# Side-chain swaps in a minibinder for a tetratricopeptide repeat protein

The target was a tetratricopeptide repeat protein from Actinomycetes, possibly a single domain of it.

Target sequence: PDLASSLNNLSGDLWGLGRREDALTAIEEAVTAYRQLAAARPDAFLPGLATSLNNLSIQLGELGRREDALTAIEEAVTVRRELAAARPDAFLPDLATSLNNLSGDLWGLGRREDALTAIEEAVTAYRQLAA

Starting binder: PRRFRFFFRFFDFDDDGDGDGRRRDQQKFMYMMMMRYLMERVEDSMENGDDPERLLRLLKLTLEDFAERFGDEDPEIREMIDYEQKEVEEFMQ

The predicted pose of the binder on its target:
């Protein structure tokens, strides 16, 4: 468990230092570790899995690997929808962030209607937080 | 040409780090991120000759929620929100 969290944080640090390939390796390892952990204990580790997938998607998008970024962010959104349905106060902010990233990836791929649908869902999540 | 002036760098976040303070800072960041994204999409739509109405309605709602929730905290935030709301209203007319 501590290894997966440490790999996620290391990836962010490496990315900030410009070590993009090392950062990508670290976040991919974090995702792999969180998948194994979440299979055994979903309630404990789905949040970490979603965070790592969201961060993986950001890095892939910055590297120009937009279809791979889309795959990662779609999984993050799926997980965060389930988390937010169960615990909205804790996870609606995270869901909204991933939906915004999903919309950006879809927009960049030319899928404007799908991107608008994603951003409308993100706005809905923000409005629930304001209520 | 850029019509909206929203910038992340002039917002100060509370760094005390208690649970309520951290959640509130996260909410402010999300509103700023959403507003920036929507503004960029409106500008892209104008450049492409597309109709930005759906995006403008979403931006208007987002600004109203941000103003209601955080508009009294900081005069600079209030001023920025007032400017962006005026720009959106003028554009929609």
């Amino acid at each position: 468990p501590d290894l997966a969290s440490s790999l996620n944080n290391l990836s962010g640090d490496l990315w900030g230092l410009g070590r993009r390939e090392d950062a990508l390796t670290a976040i991919e390892e974090a995702v792999t570790a969180y998948r194994q952990l979440a299979a055994a204990r979903p309630d404990a580790f789905l949040p970490g899995l979603a965070t790592s997938l969201n961060n993986l998607s950001i890095q892939l998008g910055e590297l120009g690997r937009r279809e791979d970024a889309l795959t990662a962010i779609e999984e993050a959104v799926t997980v965060r929808r389930e988390l937010a349905a169960a615990r909205p106060d804790a996870f609606l902010p995270d869901l909204a962030t991933s939906l915004n990233n999903l919309s950006g990836d879809l927009w960049g791929l030319g899928r404007r209607e799908d991107a608008l649908t994603a951003i409308e869902e993100a706005v809905t999540a923000y409005r629930q937080l304001a209520a | 040409p850029r019509r909206f002036r929203f910038f992340f760098r002039f917002f100060d976040f509370d760094d005390d780090g208690d649970g309520d303070g951290r959640r509130r800072d996260q909410q402010k960041f999300m509103y700023m991120m959403m507003m920036r994204y929507l503004m960029e999409r409106v500008e892209d739509s104008m450049e492409n000759g597309d109709d930005p109405e759906r995006l403008l309605r979403l931006l208007k709602l987002t600004l109203e929620d941000f103003a209601e929730r955080f508009g009294d905290e900081d005069p600079e935030i209030r001023e920025m929100i007032d400017y962006e709301q005026k720009e959106v209203e003028e554009f929609m007319q």

However plausible they appear, all structures and binding effects here were computed, not measured.

## Candidate 1

The variant with leucine in place of Gln26, asparagine in place of Gln27 and isoleucine in place of Leu58 was predicted to have lower affinity. In the starting binder's first helix, both glutamines only grazed the target, while Leu58, in the second, packed against the target's Glu120 and Val123. No reliable pose emerged, and no single swap could be blamed. The starting design remained the template.

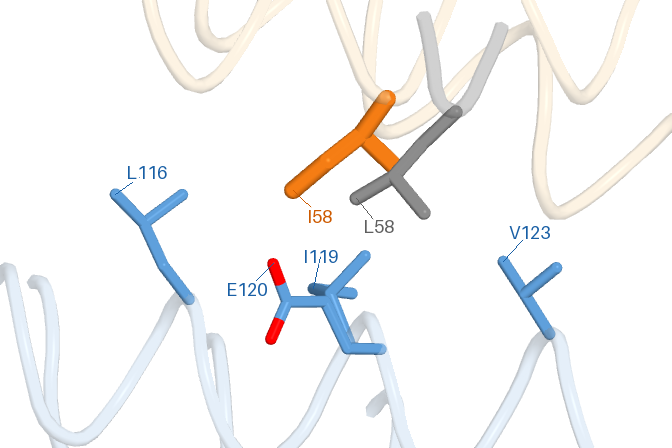
Isoleucine in place of Leu58 near the target's Glu120 and Val123, with the old side chain gray, the new one orange and target residues blue. These views use one predicted model apiece and draw its polar contacts as dashes; the text follows the consensus of the predictions, so the two can differ.

## Candidate 2

The binder was changed by phenylalanine in place of Leu61, and predicted binding was impaired. This second-helix leucine had rested against the target's Arg127. A rigid ring may have been too bulky there, though the model gave no trustworthy pose to check. Leucine stayed.

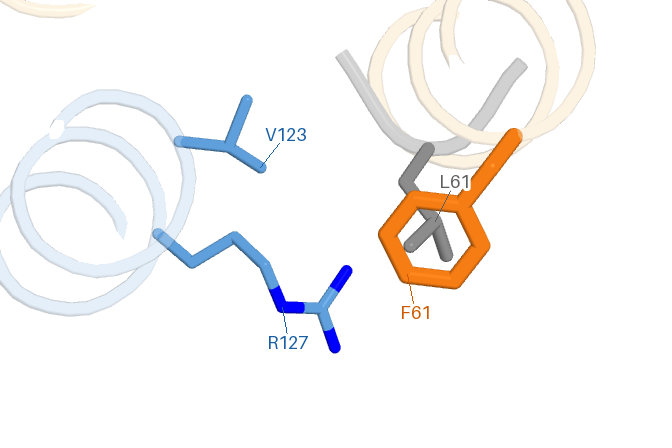
Phenylalanine in place of Leu61, beside the target's Val123 and Arg127.

## Candidate 3

Introduced into the binder, glutamate in place of Asp44 left computed affinity about the same. The first-helix aspartate had scarcely reached the target's Trp107, whereas glutamate, one carbon longer, hydrogen-bonded to it. The bond brought no evident benefit, and the template was unchanged.

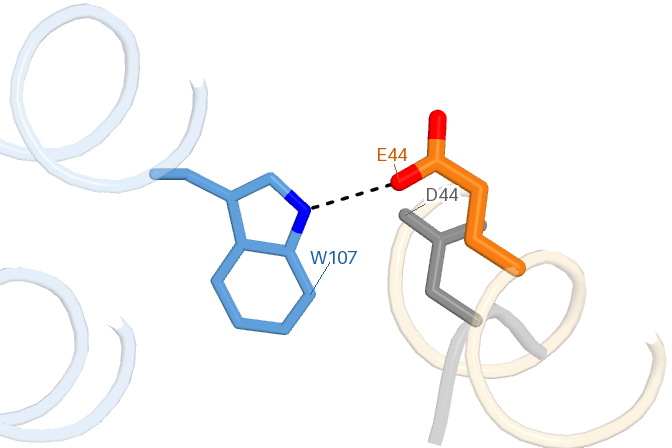
Glutamate in place of Asp44, beside the target's Trp107.

## Candidate 4

The sequence containing glutamate in place of Asp44 and leucine in place of Arg69 was predicted to bind more tightly. Binder Glu44 again bonded to the target's Trp107. In the second helix, Arg69 had packed on the target's Ala130 and hydrogen-bonded to its backbone, while leucine only brushed it. Since Glu44 alone had been neutral, leucine apparently made the difference, although its sparse contact did not explain why. This became the template.

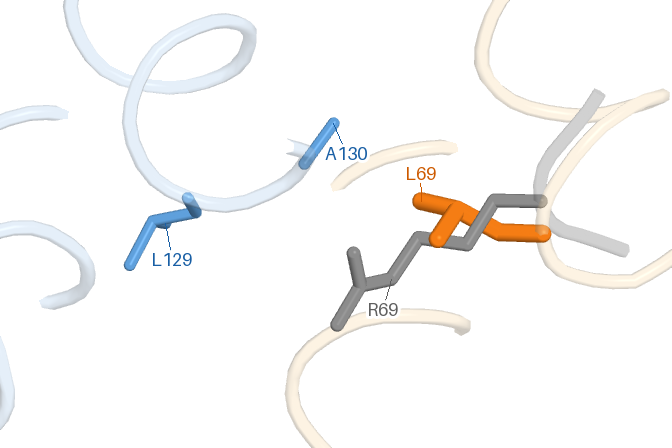
Leucine in place of Arg69, near the target's Leu129 and Ala130.

## Candidate 5

The predicted effect of tyrosine in place of Phe11, glutamine in place of Met30 and methionine in place of Tyr31 was positive. Binder loop residue 11 gave up its packing around the target's Trp15 and Ile58. In the first helix, residue 30 moved from the target's Pro93 and Tyr126 to Thr97, a suitably polar neighbor for glutamine. Residue 31 still packed on the target's Tyr126 but lost a hydrogen bond to its backbone.

Elsewhere, the binder's Gln27, Leu38 and Leu61 gained packing on the target's Pro93, Ile119 and Val123, respectively, while binder Glu44 lost its hydrogen bond. The helices may have seated better, but credit could not be divided among the swaps. All three were carried forward.

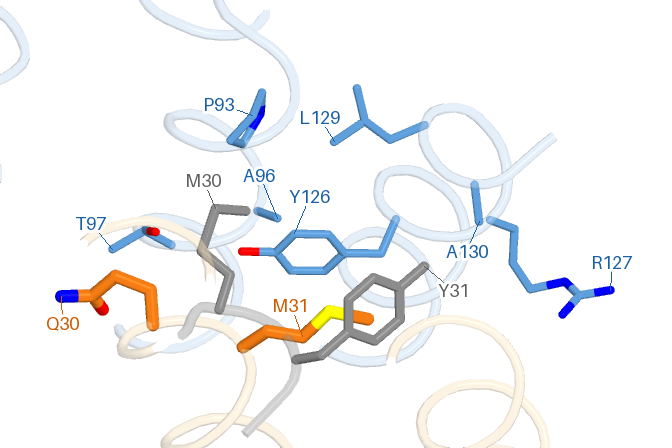
Glutamine in place of Met30 and methionine in place of Tyr31, near the target's Pro93, Thr97 and Tyr126.

## Candidate 6

The variant with alanine in place of Phe10 was classed as affinity-enhancing in the prediction. Neither side chain at this binder loop position held a steady contact with the target. The pose shifted, but direct contacts did not account for the gain. This candidate became the template.

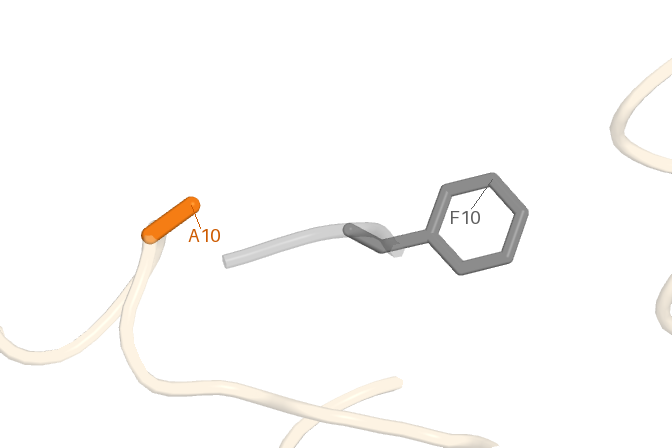
Alanine in place of Phe10, with the old binder overlaid on the new pose and no target residue close enough to draw.

## Candidate 7

The binder received glutamate in place of Asp12, leucine in place of Met34 and methionine in place of Arg41, and predicted binding suffered. In a shifted pose, loop residue Glu12 formed a new salt bridge with the target's Arg80, and binder Met41 added the target's Leu116 to its packing on Trp107. However, the first-helix Leu34 lost the target's Ala122 and Val123, which methionine had reached. The new contacts apparently did not compensate, and the template stood.

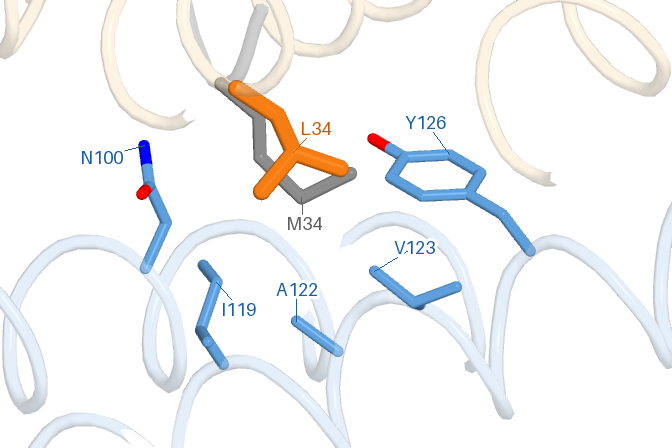
Leucine in place of Met34, among the target's Ile119, Ala122, Val123 and Tyr126.

## Candidate 8

Introduced together, glutamate in place of Asp12, leucine in place of Met34 and asparagine in place of Asp65 severely compromised computed affinity. Binder Glu12 again paired with the target's Arg80, but lay near its like-charged Asp94. Binder Leu34 retained only the target's Asn100 and Tyr126. In the second helix, neutral Asn65 could not keep aspartate's salt bridge to the target's Arg127. Any of these might have contributed, and none was retained.

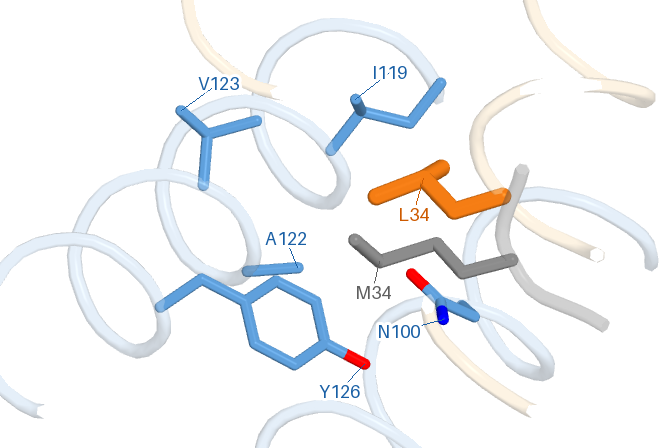
Leucine in place of Met34, near the target's Asn100, Ile119 and Tyr126.

## Candidate 9

The sequence containing phenylalanine in place of Met34, arginine in place of Glu44 and phenylalanine in place of Leu55 bound far more loosely in the model. Binder Phe34 kept methionine's partners, and Phe55, in the second helix, extended from the target's Leu116 to Trp107 and Ile119. Binder Arg44 lost the bond to the target's Trp107 that glutamate had regained in the template. The pose shifted and the binder's Leu38 and Leu61 lost packing, suggesting that the rings may have crowded the interface. The template was kept.

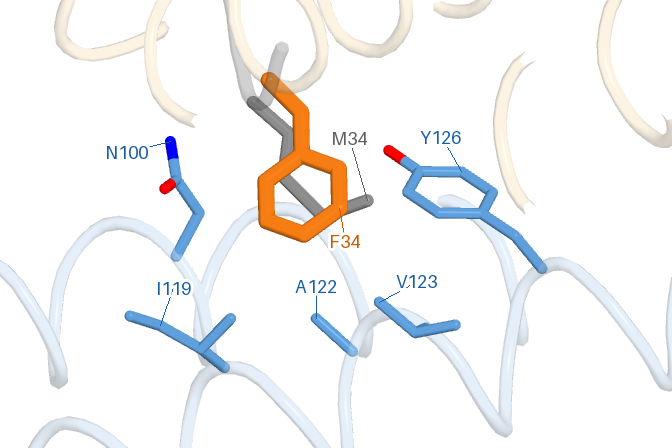
Phenylalanine in place of Met34, among the target's Asn100, Ile119, Val123 and Tyr126.

## Candidate 10

The computed effect of leucine in place of Tyr37, glutamate in place of Arg54 and phenylalanine in place of Leu61 was strongly negative, and the candidate was dropped. No dependable pose was found. Leucine lacked the hydroxyl with which the first-helix Tyr37 had bonded to the target's Ser103. The second-helix Arg54 had formed salt bridges with the target's Glu113 and Glu120, which would probably repel a glutamate. Binder Phe61 had already fared poorly alone.

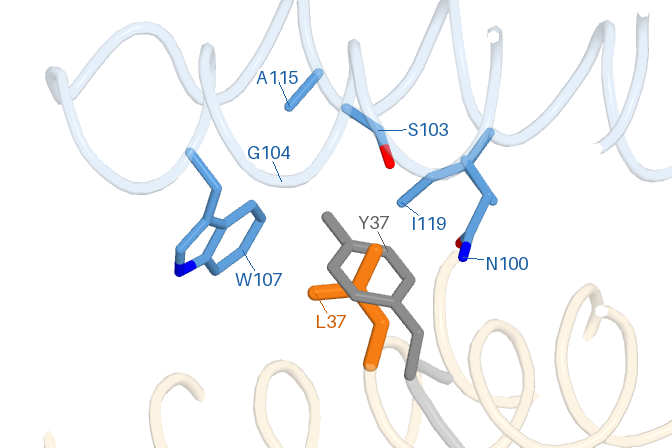
Leucine in place of Tyr37, near the target's Ser103, Gly104 and Ile119.

## Candidate 11

The variant with glutamate in place of Asp16, valine in place of Leu38 and alanine in place of Leu61 was predicted to have sharply lower affinity. The binder's loop aspartate had no steady partner, but its leucines had covered the target's Ile119, Val123 and Arg127. Shorter side chains plausibly left that surface underfilled, although no convincing pose was available for inspection. The template stayed.

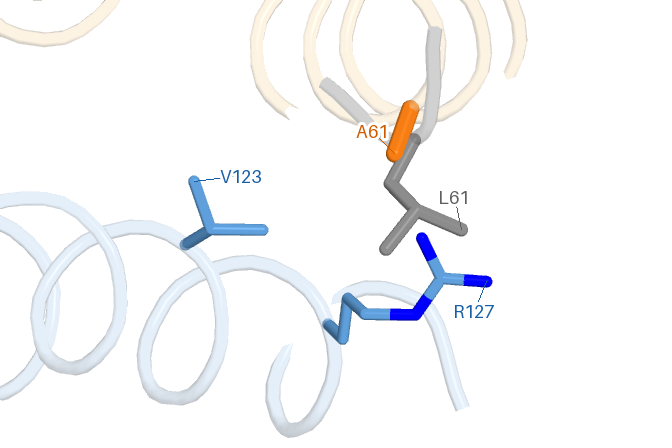
Alanine in place of Leu61, opposite the target's Val123 and Arg127.

## Candidate 12

The binder was changed by methionine in place of Arg41 alone, with impaired binding as the predicted result. Both first-helix side chains packed on the target's Trp107, but the pose shifted and binder Leu61 lost the target's Val123. Arginine's flat, positive tip can interact favorably with an aromatic ring, which may explain the preference. Arginine was retained.

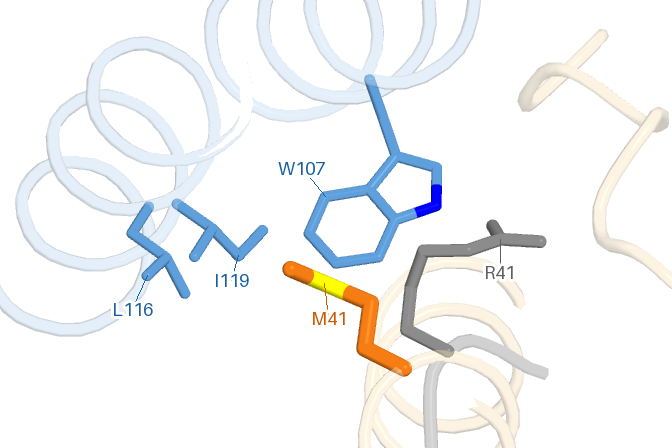
Methionine in place of Arg41, beside the target's Trp107.

## Candidate 13

Introduced into the binder, glutamate in place of Asp14 and glutamate in place of Leu38 greatly reduced predicted affinity. Loop position 14 had no steady contact either way. Binder Glu38 hardly met the target's Ile119, where leucine had packed, and binder Tyr37 lost its bonds to the target's Ser103 as the pose shifted. A charge facing a hydrophobic patch was the likelier cause, though it was not tested alone. Neither swap was kept.

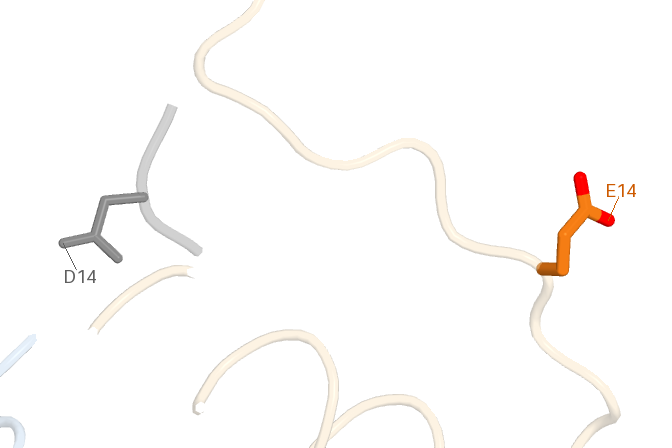
Glutamate in place of Asp14, with the old binder overlaid on the new pose and no target residue near enough to show.

## Candidate 14

The sequence containing tyrosine in place of Met31 and tyrosine in place of Asp65 was expected to bind more loosely. Binder residue 31 still lay against the target's Tyr126. Binder Tyr65 spread onto the target's Val123 and Tyr126 but gave up the salt bridge and backbone hydrogen bond to Arg127. Broader packing seemed a poor exchange for that pairing, although either swap could have mattered. The template held.

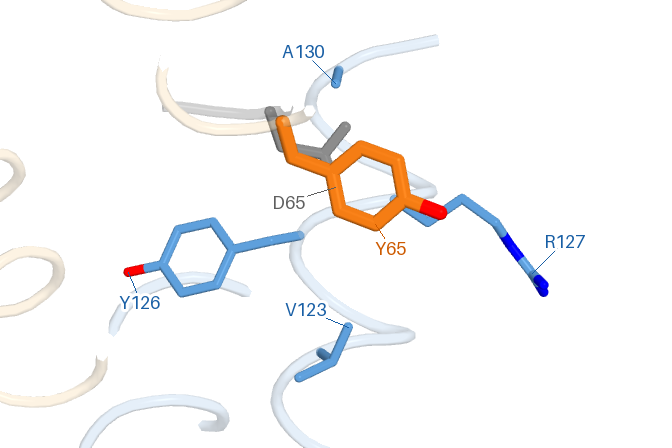
Tyrosine in place of Asp65, near the target's Val123, Tyr126, Arg127 and Ala130.

## Candidate 15

The modelled effect of methionine in place of Gln30, glutamate in place of Asp50 and alanine in place of Arg54 was strongly negative. No pose could be assigned with confidence. Binder Gln30 had met the target's Thr97, and Asp50, in the loop between the helices, had paired with the target's Arg112. Glutamate preserved that charge, whereas alanine could not replace binder Arg54's salt bridges, a plausible but unisolated cause. The candidate was set aside.

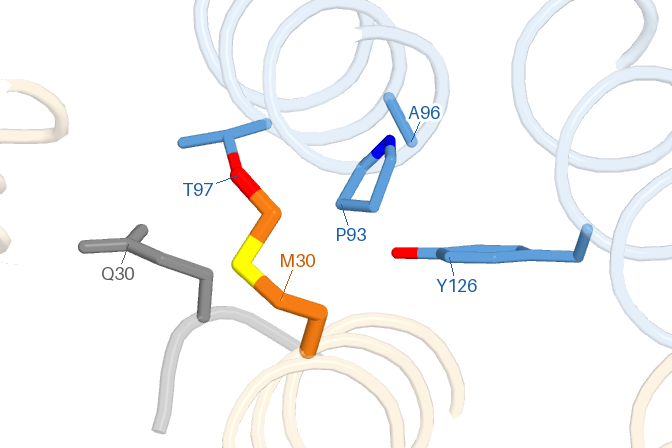
Methionine in place of Gln30, near the target's Pro93, Thr97 and Tyr126.

## Candidate 16

The variant with only leucine in place of Met34 was classed as strongly affinity-lowering in the prediction. Leucine kept the target's Ile119 and Tyr126 but lost Asn100, Ala122 and Val123. Methionine's long, flexible, unbranched chain apparently fitted this pocket better than branched leucine or, less certainly, the earlier phenylalanine. The milder loss in candidate 7 suggested that accompanying swaps mattered too. Methionine stayed.

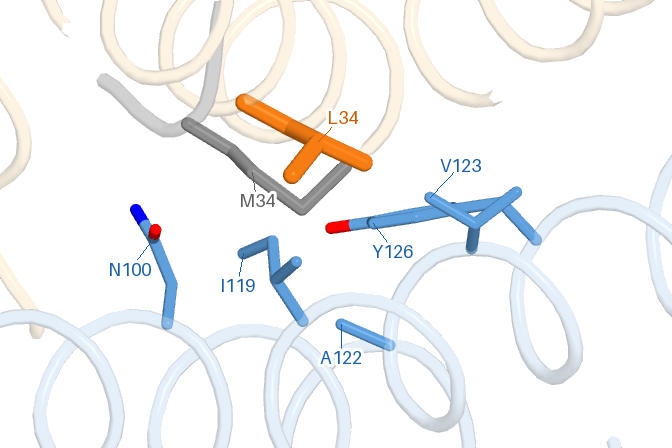
Leucine in place of Met34, within the target's pocket of Asn100, Ile119, Ala122, Val123 and Tyr126.

## Candidate 17

The binder was changed by isoleucine in place of Asp14, with essentially no net effect on predicted binding. Where the loop aspartate had no lasting partner, isoleucine packed on the target's Ser5, Asn8, Tyr34 and Thr51 in a shifted pose. Extra loop contact again brought no evident advantage, and the template remained.

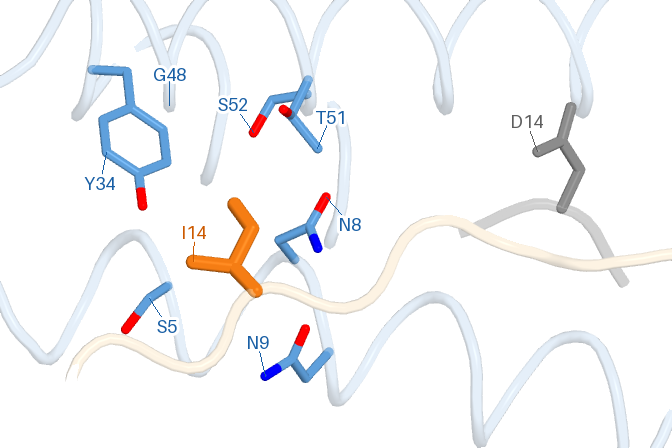
Isoleucine in place of Asp14, near the target's Ser5, Asn8, Tyr34 and Thr51.

## Candidate 18

Introduced together, phenylalanine in place of Tyr37, methionine in place of Leu38 and serine in place of Arg41 heavily compromised computed affinity. Binder Phe37 kept its packing but, lacking a hydroxyl, lost the bonds to the target's Ser103. The binder's Met38 and Ser41 still touched the target's Ile119 and Trp107, respectively, while binder Met34 lost packing. The missing hydroxyl and missing arginine were both plausible causes. No swap was adopted.

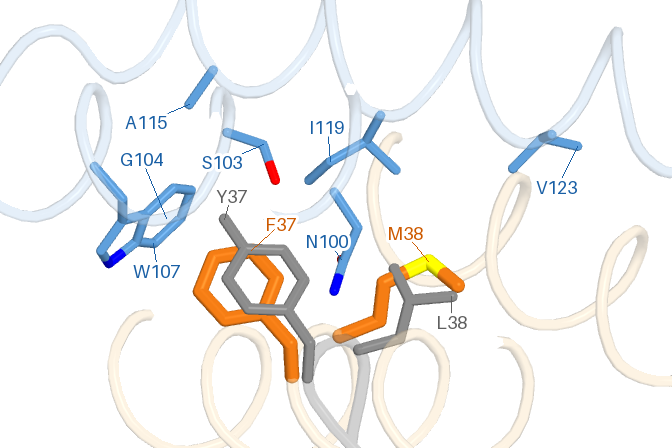
Phenylalanine in place of Tyr37 and methionine in place of Leu38, near the target's Ser103, Trp107 and Ile119.

## Candidate 19

The sequence containing leucine in place of Gln30 was predicted to bind far more loosely. Leucine packed on the target's Ala96 instead of Thr97, and the binder's Gln27, Met34 and Leu61 all lost packing as the pose moved. Together with the methionine variants, this suggested that a polar side chain suited the position better than a hydrophobic one. Glutamine was kept.

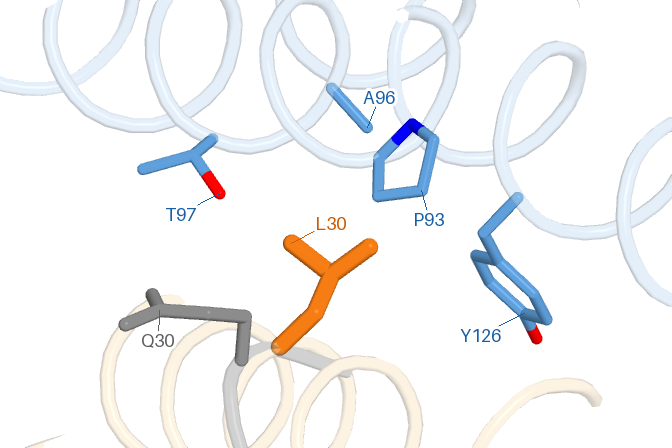
Leucine in place of Gln30, near the target's Ala96 and Thr97.

## The best design and what the target wanted

Candidate 6 was the best overall, with a confidently modelled interface and far better predicted binding than the start. It carried the binder residues Ala10, Tyr11, Gln30, Met31, Glu44 and Leu69.

Final binder: PRRFRFFFRAYDFDDDGDGDGRRRDQQKFQMMMMMRYLMERVEESMENGDDPERLLRLLKLTLEDFAELFGDEDPEIREMIDYEQKEVEEFMQ

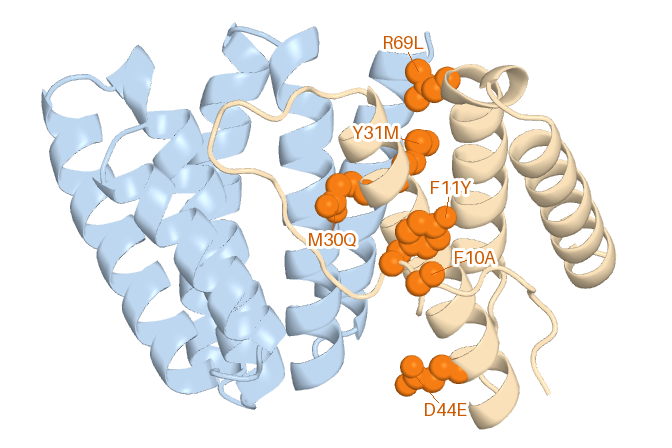
The final complex, with the target pale blue, the binder pale orange and side chains differing from the start as orange spheres.

The predictions favored two binder helices lying across the target's helical face from Pro93 to Ala130. On the first, single swaps supported flexible Met34 in the pocket between the target's Ile119 and Tyr126, polar Gln30 against its Thr97, and positive Arg41 against its Trp107. Combined swaps also pointed to binder Tyr37, with its hydroxyl at the target's Ser103, and to hydrophobic binder Leu38 on the target's Ile119.

On the second helix, the binder's Leu55, Leu58 and Leu61 covered the target's Leu116 and Val123, and leucine was preferred to arginine near the target's Ala130. Complementary charges flanked this core, though none was tested alone: the binder's Asp50 met the target's Arg112, its Arg54 met Glu113 and Glu120, and its Glu64 and Asp65 met Arg127.

The predictions argued against leucine at binder positions 30 and 34 and phenylalanine at 61. More tentatively, they disfavored shrinking or charging the core leucines, removing Tyr37's hydroxyl and breaking the salt bridges. They favored preserving the fit of both helices over adding contacts from the binder's early loop.